Mutating a nanobody against a STAS-like domain protein

The target, a STAS-like domain-containing protein from Weeksellaceae: MIYNLMATLYIKDFSTTPGVRSRDEGPYSGEEFRNTILEPAIRESLKSGEKIKVVLDGTLGYATSFLEEVFGGIVRSFGYDNIKRLIEVVSIQRPYYIDDVNEYMNDAKNMGRAVR

The starting nanobody: DVQLVESGGGLVNPGGSLRLSCAASGRTFLIAAMGWFRQAPGKEREFVVAINRRGDTYDAVSLEGRFTISRDNAKNTVYLQINSLRPEDTAVYYCASVDFIFPRLIKRPDAWKYWGQGTLVTVSS

This is the structural model for those sequences.
């Protein structure tokens, strides 16, 4: 039996051509992916402590607004510390997306602090 | 939402074979895995087989390879091939799907989200 310590989510399974931020702007939006797939998975991850690997490879690319909605959004929803503990983001084909995602997560963390 | 419709059940002789189908429709991008469970009269629902998007399959050890799952991605359909049918295989067979599942939970019915109506397989004695 192969032992698997981490579940894997591929954004390409949602869409190979992901859209932009909001459901109102078009199909396969960051809002739709976050609300229908990623956040439910994170709620399960919080219960069990098991981590989720989110793979960005295999799409035609991402709008910055898609990535910010998804990754900034989960930080706003669950908190930076929870997301850093539970979520690993993988982008081998385009490593610069990792820098973008980290920026969006950090900005979402700092936005909450700045609103105090 | 995802809708699942099973077909192919019926009465078969011992030693025979049967192929069940499960067609998915609706928001099929939600389907991370599809699987088959069965429920014999007076028993709890039990795991039979499953397949994920990558083609990895999971099966119940007690069924010893008599049950094979396959997938047609173009039709959003999975098939259950049942070979060497025995009277104890008599059950209602259910198709299920799930949006996200940790692999360690794949054999648990309560980890699955969408269910078909079931199709009855009866193996004559």

The site on the target spans helices, strands and loops. It offers nonpolar side chains, including Ala7, Leu9, Phe14, Ile37, Ala41 and Ile52, among the acidic Asp13, Glu32, Glu44 and Glu50. The nanobody meets it with all three binding loops, CDR1, CDR2 and CDR3. Numbering is sequential along each chain, with no antibody scheme.

Nothing here was tested at the bench: all structures and effects on binding are a model's predictions. Each trial mutates the running best, initially the starting nanobody, and is compared with it.

1. What does Phe29 to Tyr do in CDR1? The design ranks higher and becomes the running best. Phe29 lies against the target's Phe14, Tyr28, Glu32 and Ile37. Tyrosine keeps all but Ile37 and adds a hydrogen bond to Glu32. A ring carrying a hydroxyl probably suits this meeting of aromatic and acidic side chains.

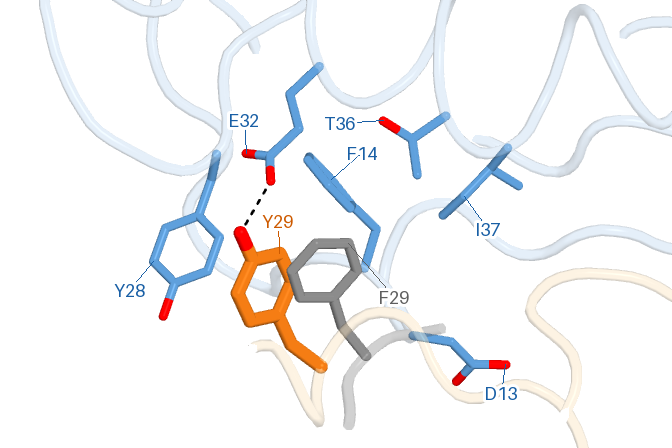
Phe29 to Tyr near target Phe14, Tyr28, Glu32 and Ile37, with the old side chain gray, the new one orange and target residues blue. Only one of the repeated predictions is pictured each time, with dashes for its possible hydrogen bonds; the description keeps to bonds found in a majority of the models.

2. How does Asp99 to Ala fare in CDR3? It ranks higher and is carried forward. Both side chains only graze the target's Thr36 and Ile37, so their contacts do not explain the gain. Removing a negative charge near an acidic surface may help.

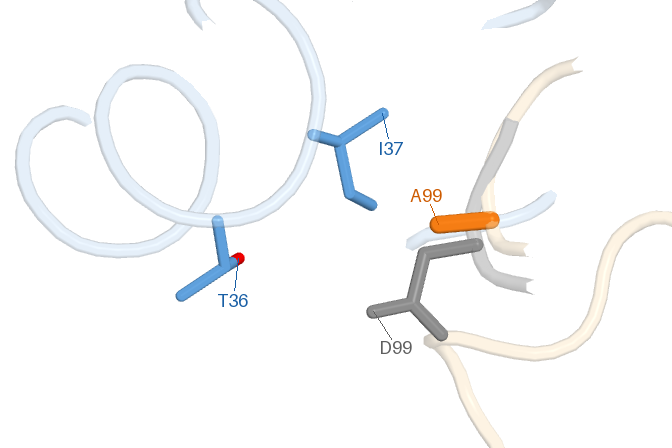
Asp99 to Ala, with target Thr36 and Ile37.

3. What follows from Phe102 to Met, also in CDR3? This variant ranks far lower and is dropped. The phenylalanine ring rests against the target's Ala7, Glu44, Ser45, Glu50 and Ile52, whereas methionine keeps only Ser45 and Glu50. A flexible nonpolar chain seems a poor substitute for a broad, flat ring here.

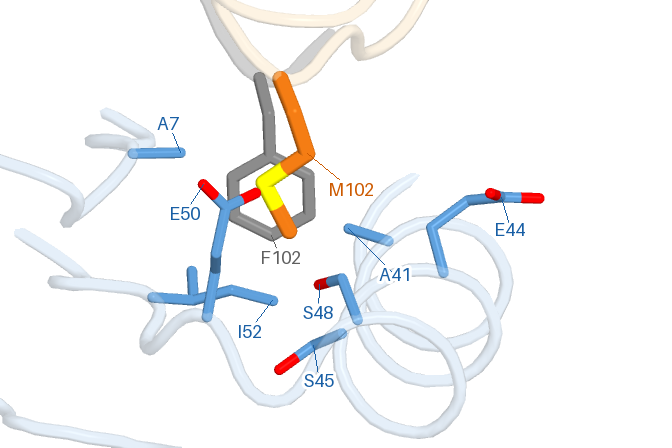
Phe102 to Met, with target residues including Ala7, Glu44, Ser45, Glu50 and Ile52.

4. Does Arg104 to Ser in CDR3 change the ranking? It stays about level, so arginine remains. Packing and a salt bridge with the target's Glu50 give way to a hydrogen bond with the same residue. The charge pair apparently offers little over a small polar contact.

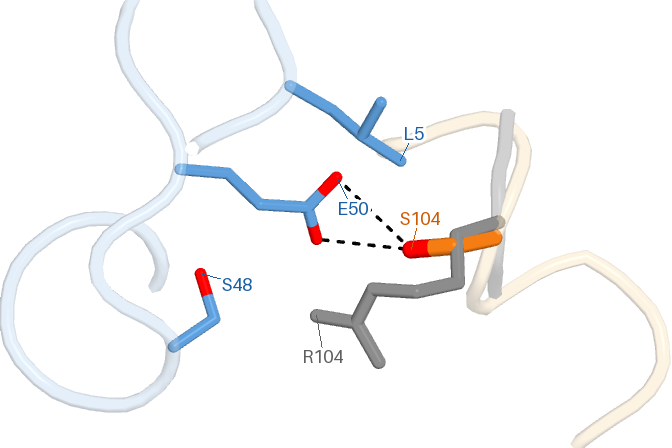
Arg104 to Ser, with target Leu5, Ser48 and Glu50.

5. What about its neighbor, Pro103 to Ile? The design ranks about the same, and proline stays. Proline only brushes the target's Ala7, and isoleucine finds no lasting contact, so there seems to be little packing to win or lose in this swap.

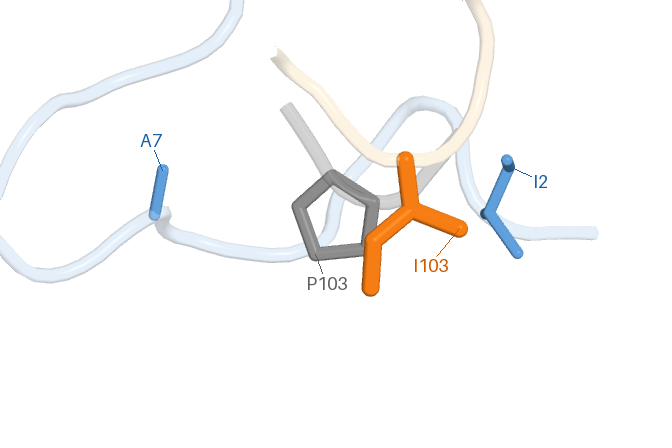
Pro103 to Ile, with target Ile2 and Ala7.

6. How does Phe102 to Tyr compare? It ranks far lower and is set aside. Tyrosine still lies against the target's Ala7 and Glu50, and hydrogen-bonds to the Glu50 backbone, but loses Glu44, Ser45 and Ile52. The hydroxyl may keep the ring from seating as phenylalanine does.

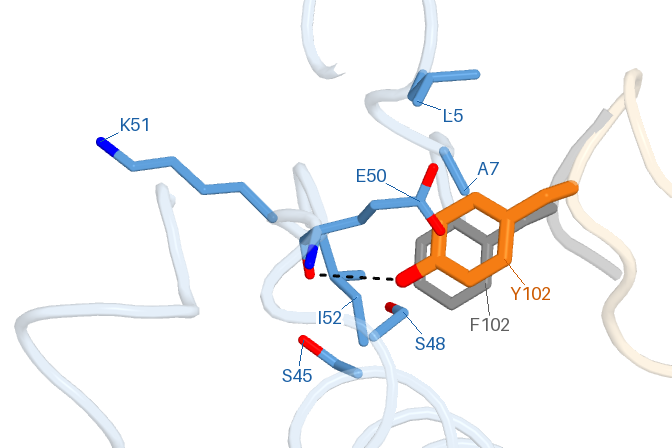
Phe102 to Tyr, with target residues including Ala7, Ser45, Glu50 and Ile52.

7. And Phe102 to Gln? Far lower is where this one ranks, leaving the running best unchanged. The model cannot place the nanobody reliably, so there are no new contacts to read. A flexible polar amide plausibly cannot replace the ring's packing on the target's Ala7 and Ile52.

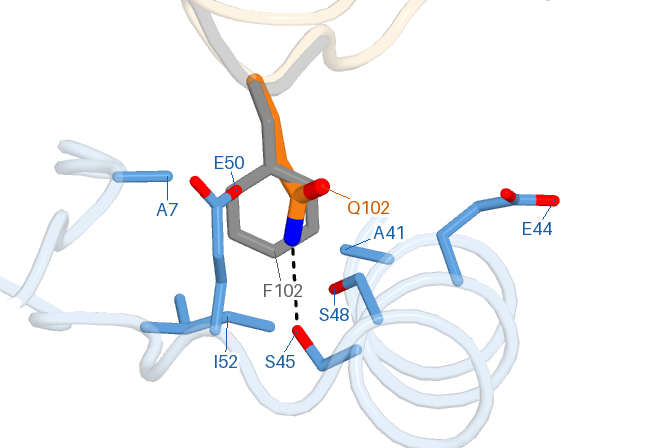
Phe102 to Gln, with target residues including Ala7, Glu44, Ser45 and Ile52.

8. What happens with Arg27 to Phe in CDR1? The variant ranks far lower and is discarded. Arg27 forms a salt bridge with the target's Glu32, though it also sits near the like-charged target Arg23. With phenylalanine the binding geometry is uncertain, so the lost bridge cannot be assumed to be the cause. A bulky ring may simply be awkward at this polar spot.

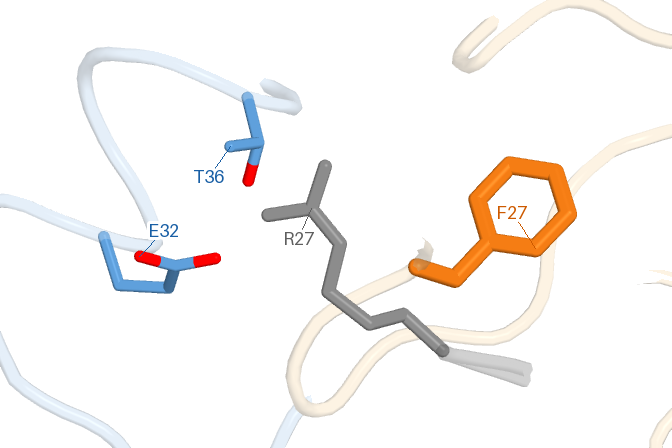
Arg27 to Phe, with target Glu32 and Thr36.

9. How do Leu30 to Asn in CDR1, with Ala99 to Val and Leu105 to Asn in CDR3, fare together? They rank far lower, and none is kept. Beforehand, Leu30 leans on the target's Ile37, Ala99 grazes Thr36 and Ile37, and Leu105 grazes Glu44. Afterward no dependable complex emerges. Making two leucines polar could cost nonpolar packing, but no single mutation can be blamed.

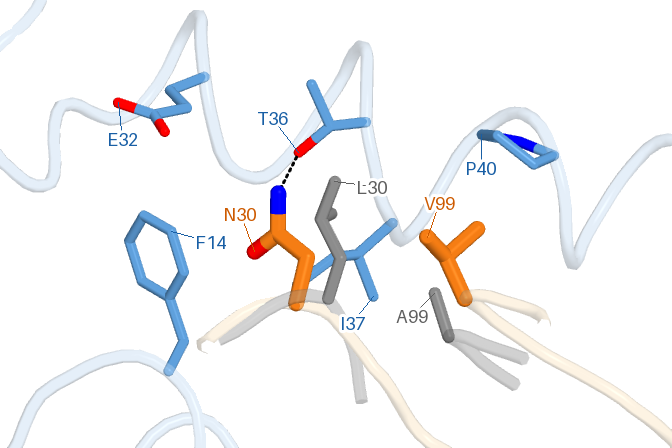
Leu30 to Asn and Ala99 to Val, with target Phe14, Glu32, Thr36, Ile37 and Pro40.

10. What comes of combining Arg27 to Leu, Leu30 to Phe and Phe102 to Ala? The combination ranks far lower and is dropped. It alters the nanobody's partners for the target's Glu32, Ile37 and the patch around Ala7 and Ile52, and the model settles on no clear arrangement. Losing the ring at 102 is a reasonable suspect, though this trial does not isolate it.

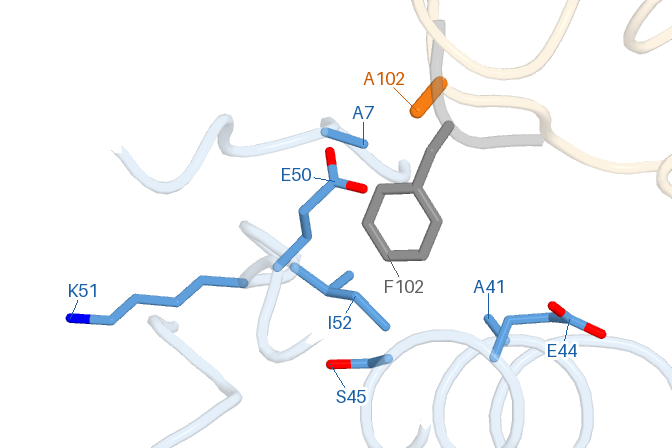
Phe102 to Ala, with the variant laid onto the earlier design's pose, near target Ala7, Glu44, Ser45, Glu50 and Ile52.

11. Where does a design with Arg54 to Tyr in CDR2, Phe100 to Trp and Phe102 to Ser in CDR3 land? It ranks far lower, so the running best stands. Arg54 normally lies on the target's Tyr10 and forms a salt bridge with Asp13, while Phe100 covers Ala7, Leu9, Ala41 and Ile52. The variant has no trustworthy placement. Crowding by tryptophan or the missing ring at 102 could be responsible, but the three effects are entangled.

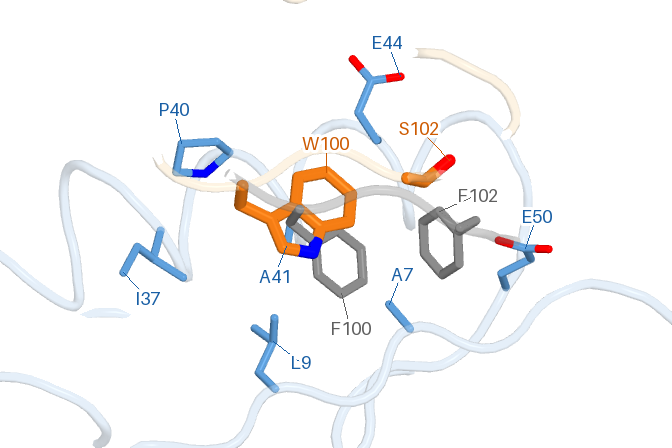
Phe100 to Trp and Phe102 to Ser, with target residues including Ala7, Leu9, Ala41, Glu44 and Glu50.

12. What if the side chain is removed entirely, by Phe102 to Gly? The design ranks lower and is not kept. Glycine hardly reaches the target's Ala7 and Glu50, and the vacated packing likely accounts for the loss. Elsewhere, the nanobody's Arg53 gains a salt bridge to target Asp13, while Arg104 loses its bridge to Glu50. The contacts leave it unclear why glycine costs less than the other replacements.

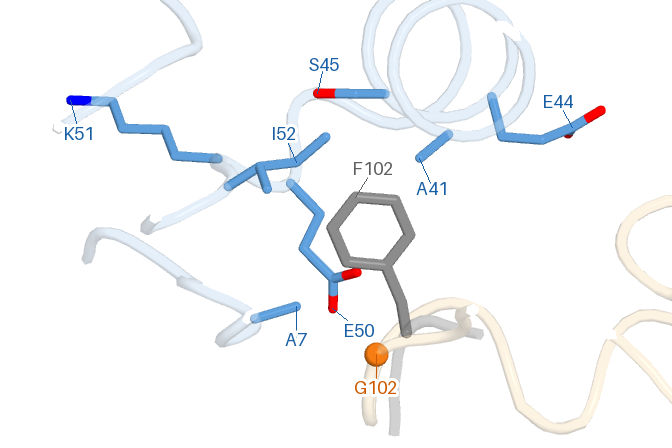
Phe102 to Gly, with target residues including Ala7, Glu44, Ser45, Glu50 and Ile52.

13. What does Phe100 to Leu do alone? It ranks lower, and phenylalanine stays. Leucine meets the same target residues, Ala7, Leu9, Ala41 and Ile52, so the contacts do not account for the drop. Having the same neighbors need not mean fitting them equally well.

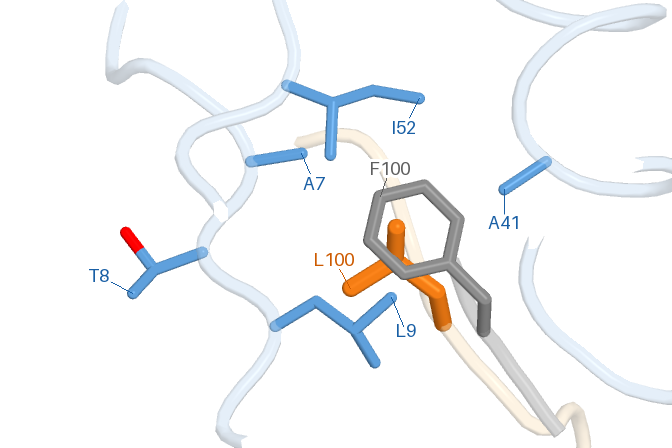
Phe100 to Leu, with target Ala7, Thr8, Leu9, Ala41 and Ile52.

14. How do Arg27 to Thr, Arg54 to Tyr and Phe100 to Val work together? The design ranks far higher, and all three enter the running best. Thr27 gives up the salt bridge with the target's Glu32, makes no stable contact, and puts no charge near target Arg23. Tyr54 leaves target Tyr10 and hydrogen-bonds to Asp13, which now forms a salt bridge with the nanobody's Arg53. Val100 retains only target Ala41. Meanwhile Phe102 also reaches Ala41, and Tyr29 regains target Ile37 as Leu30 leaves it. The loops may settle better as a whole, but no one mutation can take the credit.

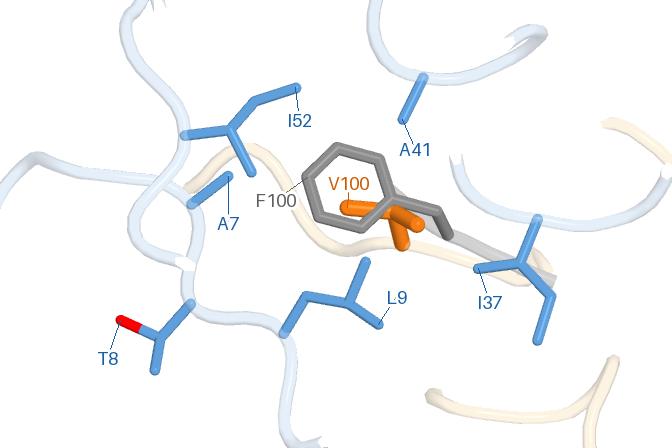
Phe100 to Val, with target Ala7, Thr8, Leu9, Ile37, Ala41 and Ile52.

15. What does Phe102 to Ser do in this new background? It ranks far lower and is rejected. The ring here touches the target's Ala7, Ala41, Glu44, Ser45, Glu50 and Ile52; with serine, the complex cannot be modelled with confidence. A small polar side chain presumably cannot stand in for that packing.

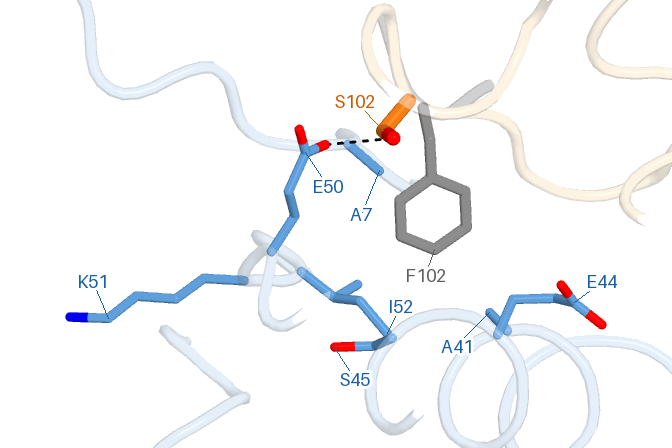
Phe102 to Ser, with target Ala7, Ala41, Glu44, Ser45, Glu50 and Ile52.

16. And how does Phe102 to Tyr fare in the same background? Again it ranks far lower, and phenylalanine stays. Tyrosine rests on the target's Ala7, Glu44 and Glu50 and hydrogen-bonds to the Ala41 backbone, but loses Ser45 and Ile52. The nanobody's Pro103 and Arg104 also come away from target Met6 and Leu5, respectively. As in trial 6, a new hydrogen bond apparently cannot repay the disturbed packing.

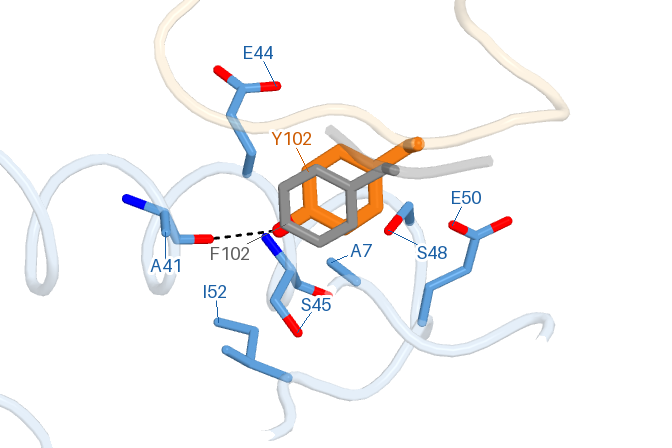
Phe102 to Tyr, with target Ala7, Ala41, Glu44, Ser45, Ser48, Glu50 and Ile52.

The overall best comes from trial 14. It carries Arg27 to Thr, Phe29 to Tyr, Arg54 to Tyr, Asp99 to Ala and Phe100 to Val, ranks far higher than the start, and has a confidently predicted interface.

The final nanobody: DVQLVESGGGLVNPGGSLRLSCAASGTTYLIAAMGWFRQAPGKEREFVVAINRYGDTYDAVSLEGRFTISRDNAKNTVYLQINSLRPEDTAVYYCASVAVIFPRLIKRPDAWKYWGQGTLVTVSS

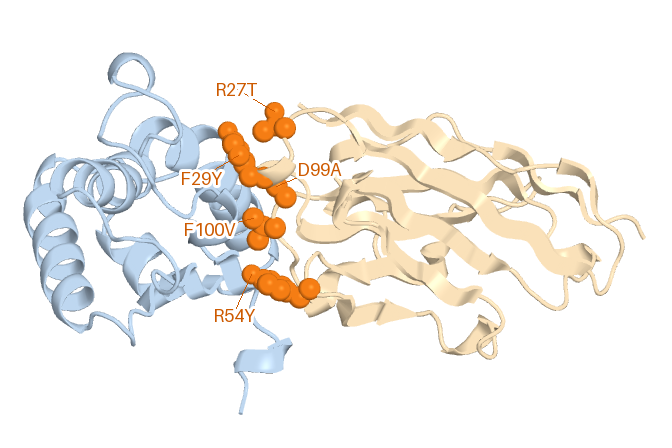
The whole final complex, with the target pale blue, the nanobody pale orange and the side chains that differ from the start as orange spheres.

What does this target want from a binder? Above all, the predictions favor phenylalanine at nanobody position 102, seated among the target's Ala7, Ala41, Glu44, Ser45, Glu50 and Ile52. Every replacement tried ranks lower, even tyrosine. They also favor tyrosine at 29, offering a ring to target Phe14, Tyr28 and Ile37 and a hydrogen bond to Glu32, and a small neutral alanine over aspartate at 99.

Thr27, Tyr54 and Val100 are favored as a set, with Arg53 and Tyr54 sharing the target's Asp13. The nanobody's Pro103, Arg104 and Leu105 complete the interface against target Leu5, Met6, Glu44, Ser48 and Glu50, and 103 and 104 each tolerate the one substitution tried. The predictions argue against phenylalanine at 27, leucine at 100, and trading the snug ring at 102 for a hydrogen bond.